# Replacements in an antibody Fv modelled against a poly(A) polymerase

The starting design was an antibody Fv that sat against a largely helical surface of its target, a poly(A) polymerase from Lachnospiraceae, or possibly one domain of it. All structures and outcomes here were computed, not measured, with changes in binding judged by how a structure prediction model scored each interface.

Target sequence: MRIKANINVINFLRQVQKCRGEVLFETSEGDRIALKSTLSQYIFCTIARQPDLLQSCTIRFAQKNDKIFLKDFLYSDPNSSK

Starting design: VH: QVQLQESGPGLVKPSETLSLTCTVSGFSGGIASRHWVRQAPGKGLEWLGVIVSPDITIYNTPFTSRLTISVDTSKNQFSLKLSSVTAADTAVYYCARVTISDEAHWGQGTLVTVSS VL: EIVLTQSPDFQSVTPKEKVTITCRASQSVGKELHWYQQKPDQSPKLLIKHATELASGIPSRFSGSGSGTDFTLTINSLEAEDAATYYCQQDFNLPATFGQGTKLEIK

Folding the sequences together gives this model.
Amino acid sequence: MRIKANINVINFLRQVQKCRGEVLFETSEGDRIALKSTLSQYIFCTIARQPDLLQSCTIRFAQKNDKIFLKDFLYSDPNSSK
Amino acid sequence: QVQLQESGPGLVKPSETLSLTCTVSGFSGGIASRHWVRQAPGKGLEWLGVIVSPDITIYNTPFTSRLTISVDTSKNQFSLKLSSVTAADTAVYYCARVTISDEAHWGQGTLVTVSS
Amino acid sequence: EIVLTQSPDFQSVTPKEKVTITCRASQSVGKELHWYQQKPDQSPKLLIKHATELASGIPSRFSGSGSGTDFTLTINSLEAEDAATYYCQQDFNLPATFGQGTKLEIK
């Protein structure tokens, strides 16, 4: 699932911590970051400063029901951002 | 291949500042975290801190008042300064670079001795 | 701070035998638990990342398992070159921490 532009990063990461399973952040180069870790959250903050880079990345959930916590930050369809 | 090399003085006087530089070579860029770790003689590994970006550093709690980690991206270098050293700061100091895919590359380490 | 406790502290082992080293975290680290090998006078070398993933270039006789608080490093057929000290390490919370180490010697 793709991340919306100009998100509130602090609120986004708070919702990530509510997820029951792993939340993976994937770059367009195939790198995968477990967002529930503190180090990964600091790295995410540096990526989020670059909106084009952030929008090229996706979120994956180990527990599909966890997507409810991030619904306000994610597109429901890859084409919905038009 | 990415290679890391620590450099700096091997002997530092008590109360002075320990200063080390890690030079990264064979690397084409990318998002990574830059870590300093030390190992006192005959002891285990102790994490000192990390720099994620020039303005984002995190230090291990005992070092927050004495430790500065910085990065110079134009030179592919990052540095450690540890002020007010004592004999307890005698250790092998390692730099490490961890990619966002969690591949880790370590320098070979440099012994720093704190002695009069 | 998350404390990692390894067991055993020391083990003398016969080549070709299976070796198991455990790491217990004082609180959950998810799968953000990594294993390092350190030979005398050398830097640490990453063996296992994310509890179970073999790092680049590491022989398949090494494997990792676990999540949460209880983790295991396994060497399925010990070779003489595996004599070293092994450390678990977490970076789920900062400060990152290491276990106290497990020294393996060859009989």

Numbering is sequential along each chain. Heavy V50, V52, I56 and I58 of CDR-H2 covered a hydrophobic patch formed by target L39, Y42 and I43, while heavy D55 made a salt bridge with target R49. Heavy I31 rested on target I47, and heavy I100 reached the strand residues D31 and I33 of the target.

In CDR-L3, light F92 lay against target K36 and S37, light L94 met target T38, L39 and Y42, and both light N93 and the backbone of light F92 hydrogen-bonded to target T38. Light E32 touched target A34. Each mutant was made from, and compared with, the best design so far, called the incumbent.

## 1. Heavy D55N + light F92H

Heavy D55N + light F92H was far inferior by the score. The aspartate had paired with target R49, and the phenylalanine had lain against target K36 and S37. The mutant could not be placed reliably, so its contacts were unknown. Either the lost charge or the smaller, more polar ring could have been responsible.

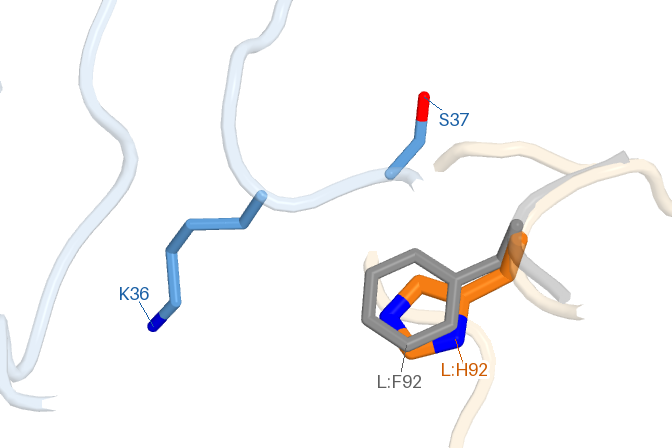
Light F92H is laid onto the earlier pose near target K36 and S37, with the old side chain gray, the new one orange and target residues blue. Throughout, dashed lines are the polar contacts of just the one model drawn; the text follows the consensus of the predictions, so the two can differ.

## 2. Heavy S53E

Heavy S53E was predicted to impair binding. Serine had only grazed target T46 and R49, whereas glutamate packed against T46 and hydrogen-bonded to it. Heavy I31 also reached that threonine, but light N93 lost its hydrogen bond to target T38. Accommodating the longer side chain may have cost more elsewhere than it gained locally.

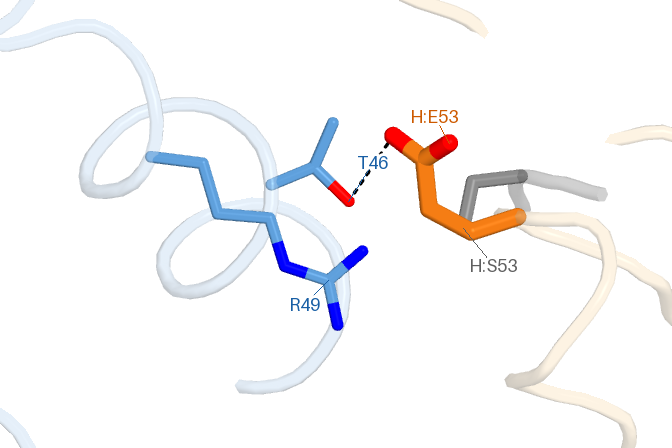
Heavy S53E is shown with target T46 and R49.

## 3. Heavy H35R + heavy S53N + light E32N + light F92M

The score ranked heavy H35R + heavy S53N + light E32N + light F92M as far inferior. Heavy H35 had brushed target L39, heavy S53 had skirted target T46 and R49, and the two light residues had covered target A34, K36 and S37. No dependable pose emerged. A long, charged arginine beside the hydrophobic patch was one plausible cause, but the replacements could not be separated.

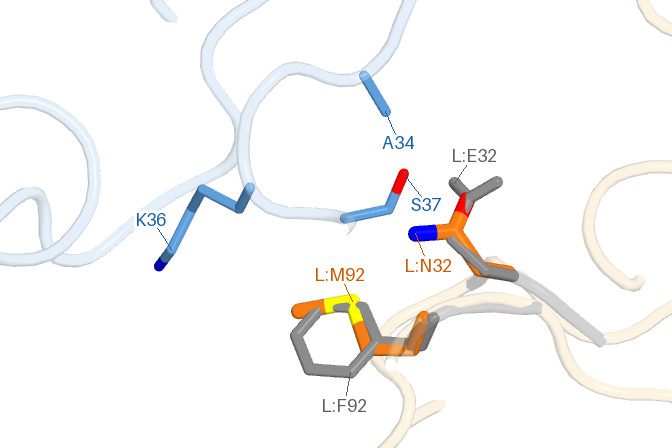
Light F92M + light E32N is overlaid on the earlier pose beside target A34, K36 and S37.

## 4. Light L94Q

Light L94Q alone was predicted to impair binding severely. Leucine had fitted against target T38, L39 and Y42, and with glutamine the model found no convincing arrangement. An amide pays to shed water unless it finds hydrogen-bond partners, which this mostly nonpolar surface probably failed to supply.

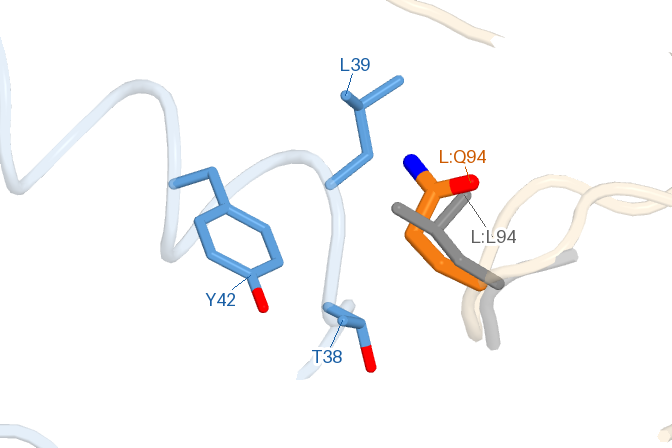
Light L94Q is set on the earlier pose among target T38, L39 and Y42.

## 5. Heavy S33Y

With heavy S33Y, the design became far inferior by the score. Serine had made only glancing contact with target L39, and the mutant's placement was uncertain. A small residue with little contact does not necessarily border empty space, and the tyrosine ring may simply have lacked room.

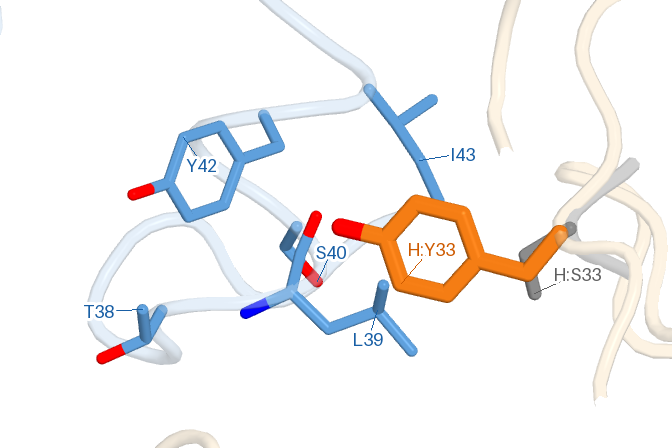
Heavy S33Y is laid onto the earlier pose near target T38, L39, S40, Y42 and I43.

## 6. Heavy D55E

Heavy D55E was inferior by the score. Glutamate kept the salt bridge that aspartate had made with target R49, so the contacts did not explain the decline. The extra methylene may have made the same pairing more strained or more costly to hold in place.

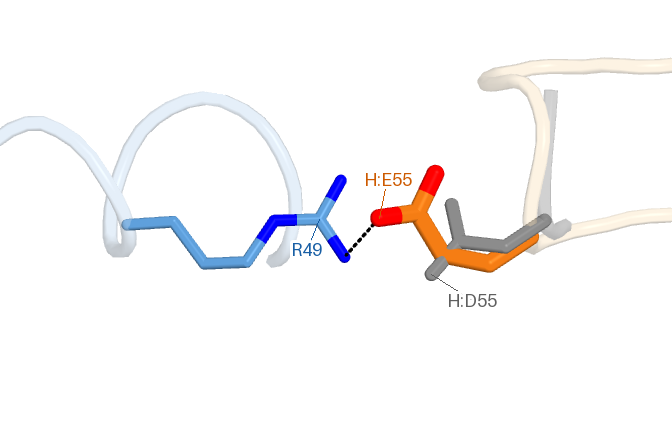
Heavy D55E is shown beside target R49.

## 7. Heavy H35V + heavy V52T

Heavy H35V + heavy V52T was predicted to impair binding greatly. The histidine had lain at the edge of target L39, and heavy V52 had pressed against target Y42 and I43. The mutant gave no trustworthy pose. Threonine resembles valine in shape but would bring a hydroxyl to a hydrophobic contact, although removing the histidine might equally have disturbed the support for the loops.

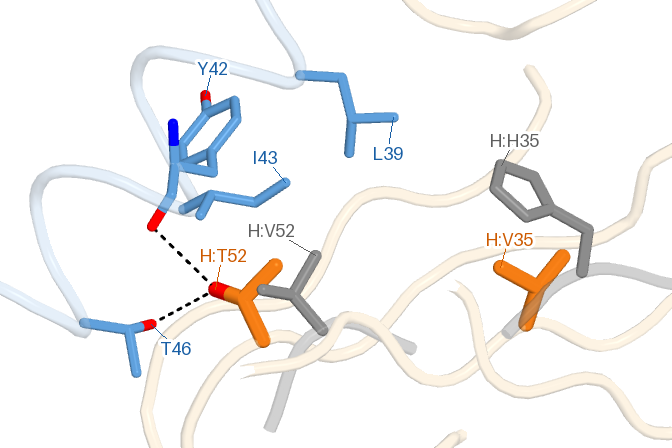
Heavy V52T + heavy H35V is shown with target L39, Y42, I43 and T46.

## 8. Heavy I56V + heavy S101K

The pair heavy I56V + heavy S101K proved inferior by the score, leaving the starting design as the incumbent. Isoleucine had rested on target Y42, and serine had just reached target D31. The new contacts could not be assigned with confidence. Lysine might in principle pair with that aspartate, but any such benefit did not rescue a mutant that also shortened a hydrophobic side chain.

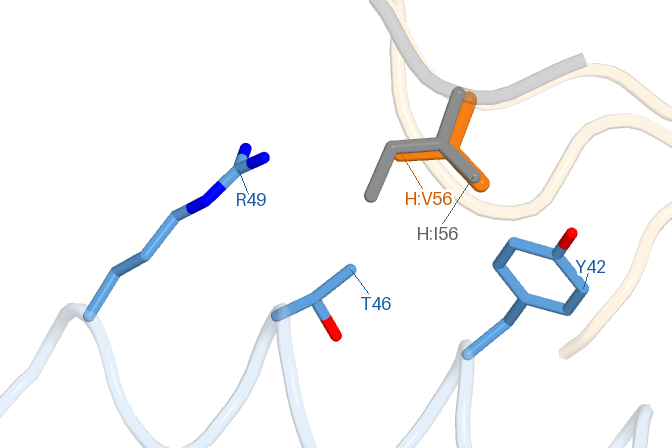
Heavy I56V is shown near target Y42, T46 and R49.

## 9. Heavy S28P + heavy S53A + heavy I100L + light G30R

Heavy S28P + heavy S53A + heavy I100L + light G30R was predicted to improve binding and became the incumbent. Light G30 had made no lasting contact, but arginine formed a salt bridge with target E22 and lay against target K36, despite their like charges. Heavy L100 kept the contacts with target D31 and I33 and added target I43.

Heavy position 28 still made no stable contact, and heavy A53 grazed target T46 and R49 as serine had. The salt bridge and wider hydrophobic contact were plausible sources of the gain, although no replacement was tested alone.

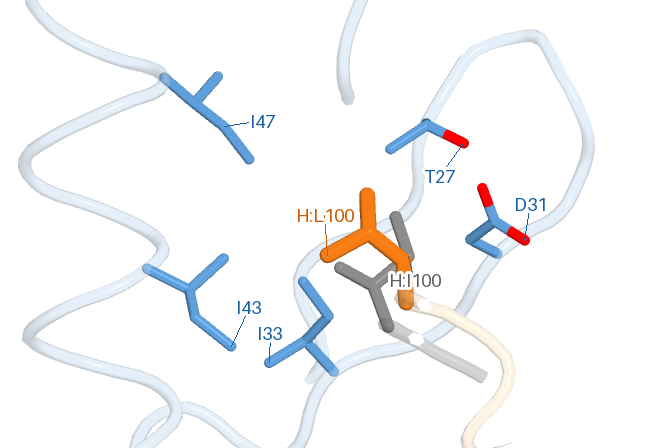
Heavy I100L is shown among target T27, D31, I33, I43 and I47.

## 10. Heavy V52Q + heavy D55Q + light E32V + light L94I

Against the new incumbent, heavy V52Q + heavy D55Q + light E32V + light L94I was far inferior by the score. Heavy V52 and light L94 had both met target Y42 and its neighbours, heavy D55 had paired with target R49, and light E32 had by now only skimmed target A34 and S37. No reliable complex was obtained. Added polarity on the patch, a lost charge and altered branching could each have contributed.

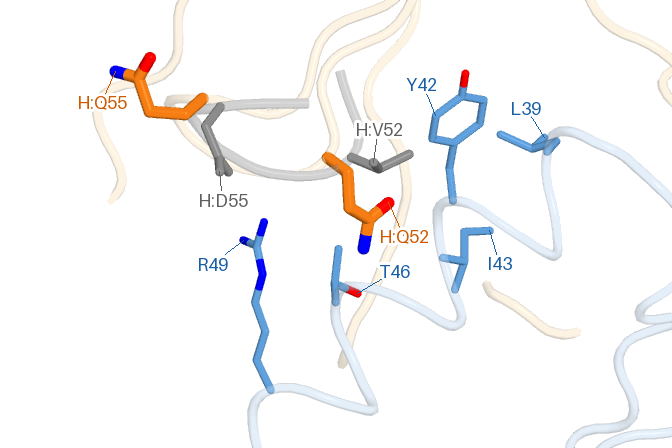
Heavy V52Q + heavy D55Q is overlaid on the earlier pose with target L39, Y42, I43, T46 and R49.

## 11. Heavy I58S + heavy T99D

Heavy I58S + heavy T99D was superior by the score, and both replacements were carried forward. Serine retained only a trace of isoleucine's contact with target Y42, and neither residue at heavy position 99 engaged the target consistently. Heavy I31 gained target I43, while heavy L100 lost target I33 and light L94 lost target L39.

These contacts did not account for the improvement. The result did suggest that a large hydrophobic residue at heavy position 58 was dispensable in this setting.

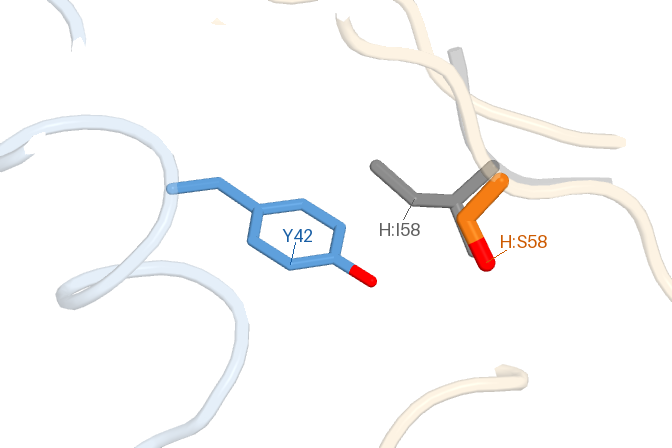
Heavy I58S is shown beside target Y42.

## 12. Heavy P28V + heavy V52I + heavy A53D + heavy T57I

Heavy P28V + heavy V52I + heavy A53D + heavy T57I was about level by the score, so the incumbent stayed. Heavy I52 kept target Y42 and I43 and added T46, which heavy I31 also reached. Where alanine had hardly made contact, heavy D53 hydrogen-bonded to target T46 and formed a salt bridge with target R49. Heavy position 57 lost its faint touch on target Y42, and heavy position 28 remained unengaged. The cost of taking a carboxylate out of water may have offset the added contacts.

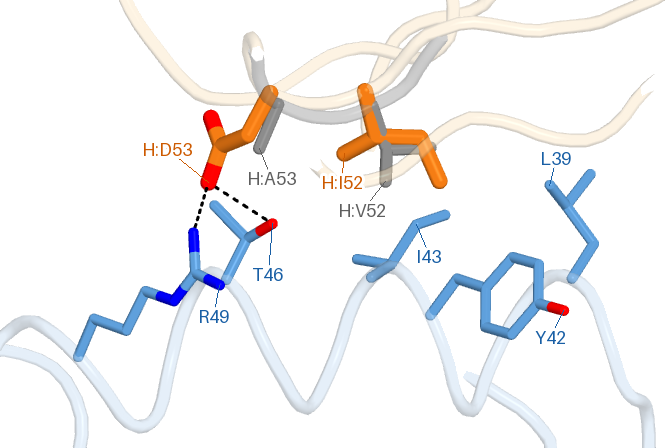
Heavy V52I + heavy A53D is shown with target L39, Y42, I43, T46 and R49.

## 13. Heavy L100N + light F92Q

Together, heavy L100N + light F92Q were predicted to impair binding sharply. In the incumbent, leucine had leaned on target D31 and phenylalanine on target K36 and S37. The mutant had no well-defined placement. Both replacements exchanged a hydrophobic side chain for an amide, so lost packing at either site was a reasonable explanation.

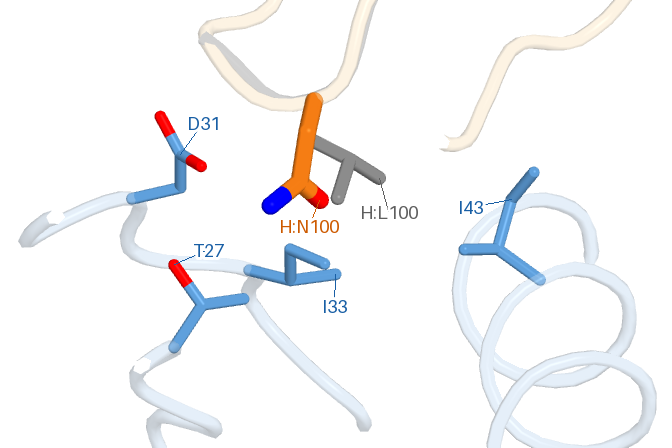
Heavy L100N is laid onto the earlier pose near target T27, D31, I33 and I43.

## 14. Heavy A53Q + heavy L100R

Heavy A53Q + heavy L100R came out far inferior by the score. Alanine had sat at the margin of target T46 and R49, and leucine against target D31, but the mutant's contacts were unresolved. Although arginine could complement that aspartate, its charge may have suited the nearby target I33 and I43 poorly. The longer glutamine could also have contributed.

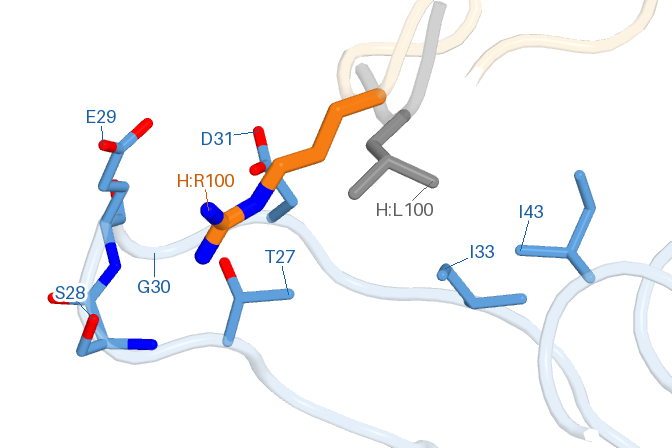
Heavy L100R is set on the earlier pose among target residues including E29, D31, I33 and I43.

## 15. Heavy I56M + heavy S58V

By the score, heavy I56M + heavy S58V was inferior. Methionine extended isoleucine's contact with target Y42 to target C45, T46 and R49. Valine restored packing on that tyrosine, and light L94 regained target L39. The broader contact left the decline unexplained, though immobilizing a flexible methionine may have carried a cost.

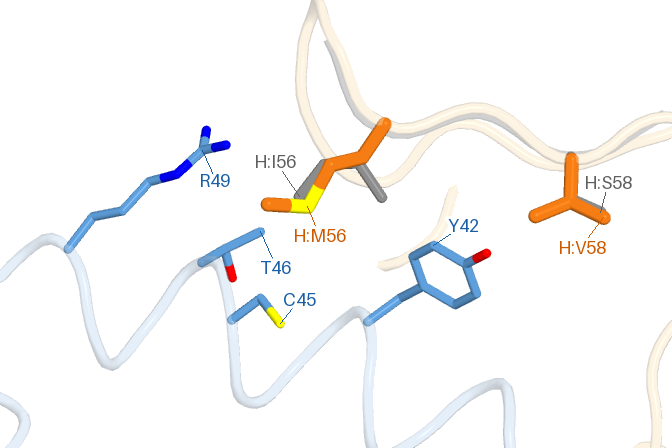
Heavy I56M + heavy S58V is shown with target Y42, C45, T46 and R49.

## 16. Heavy L100N

On its own, heavy L100N was predicted to impair binding greatly. Leucine had rested against target D31, whereas asparagine yielded no credible pose. This replacement was therefore enough to produce a decline like that of mutant 13, leaving the effect of light F92Q unknown. The position appeared to need nonpolar bulk, even beside an acidic target residue.

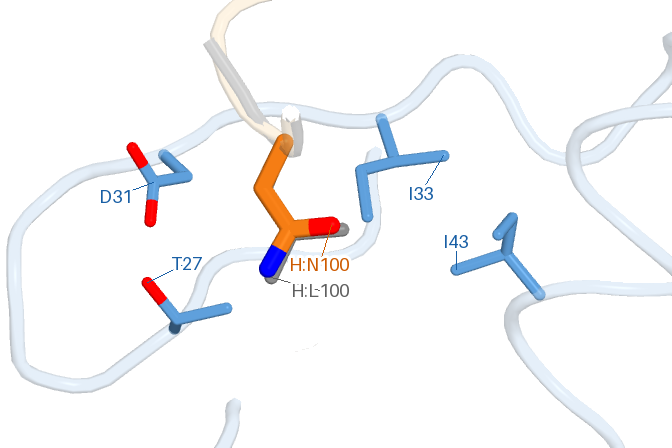
Heavy L100N is overlaid on the earlier pose beside target T27, D31, I33 and I43.

## 17. Heavy D102G

Heavy D102G was superior by the score and became the incumbent. Aspartate had only brushed target R32, and glycine made no persistent contact, so no new interaction at this position explained the gain. Glycine may have let CDR-H3 relax, or removed an unhelpful negative charge from a loop lying near target D31.

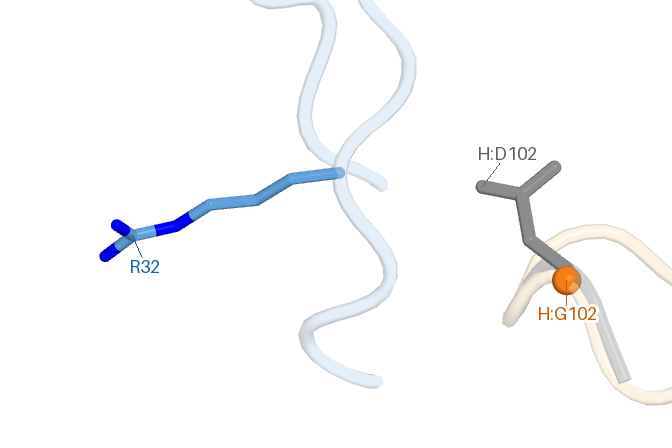
Heavy D102G is shown near target R32.

## The resulting design

Mutant 17 was the best overall, far superior to the start by the score and with a confidently predicted interface. It carried heavy S28P + S53A + I58S + T99D + I100L + D102G, together with light G30R.

Final design: VH: QVQLQESGPGLVKPSETLSLTCTVSGFPGGIASRHWVRQAPGKGLEWLGVIVAPDITSYNTPFTSRLTISVDTSKNQFSLKLSSVTAADTAVYYCARVDLSGEAHWGQGTLVTVSS VL: EIVLTQSPDFQSVTPKEKVTITCRASQSVRKELHWYQQKPDQSPKLLIKHATELASGIPSRFSGSGSGTDFTLTINSLEAEDAATYYCQQDFNLPATFGQGTKLEIK

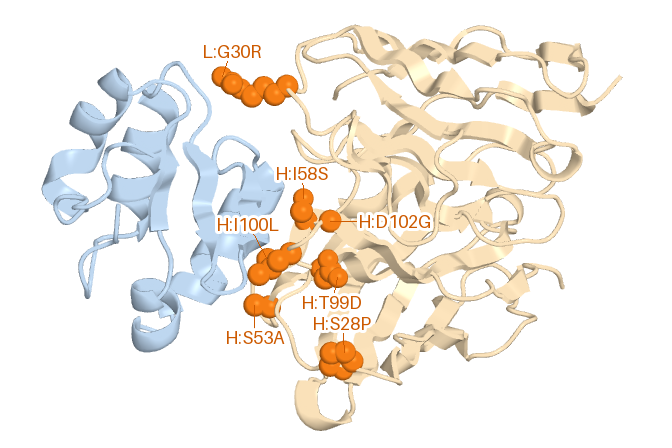
The whole final complex is shown with the target pale blue, the binder pale orange and the side chains that differ from the start as orange spheres.

## What the target wanted from a binder

The predictions favored hydrophobic side chains on the target's helical face: heavy I31 against target I43 and I47, heavy V52 against target Y42 and I43, heavy I56 against target Y42, and light L94 against target T38 and Y42. They also favored leucine or isoleucine at heavy position 100. Single replacements gave the clearest support for nonpolar residues at light 94 and heavy 100.

Around this core, aspartate was preferred to glutamate at heavy 55 for pairing with target R49. In the final model, light R30 paired with target E22 and hydrogen-bonded to the backbone of target R20, while light D91 lay against target L39. Light F92 covered target K36 and S37 and made a backbone hydrogen bond to target T38, although the need for its ring was never tested alone.

Small residues suited heavy 33, 53 and 102, and serine was accommodated at heavy 58. The predictions argued against polar replacements in the hydrophobic core, a bulky ring at heavy 33, and enlarging side chains merely to add contacts around target T46.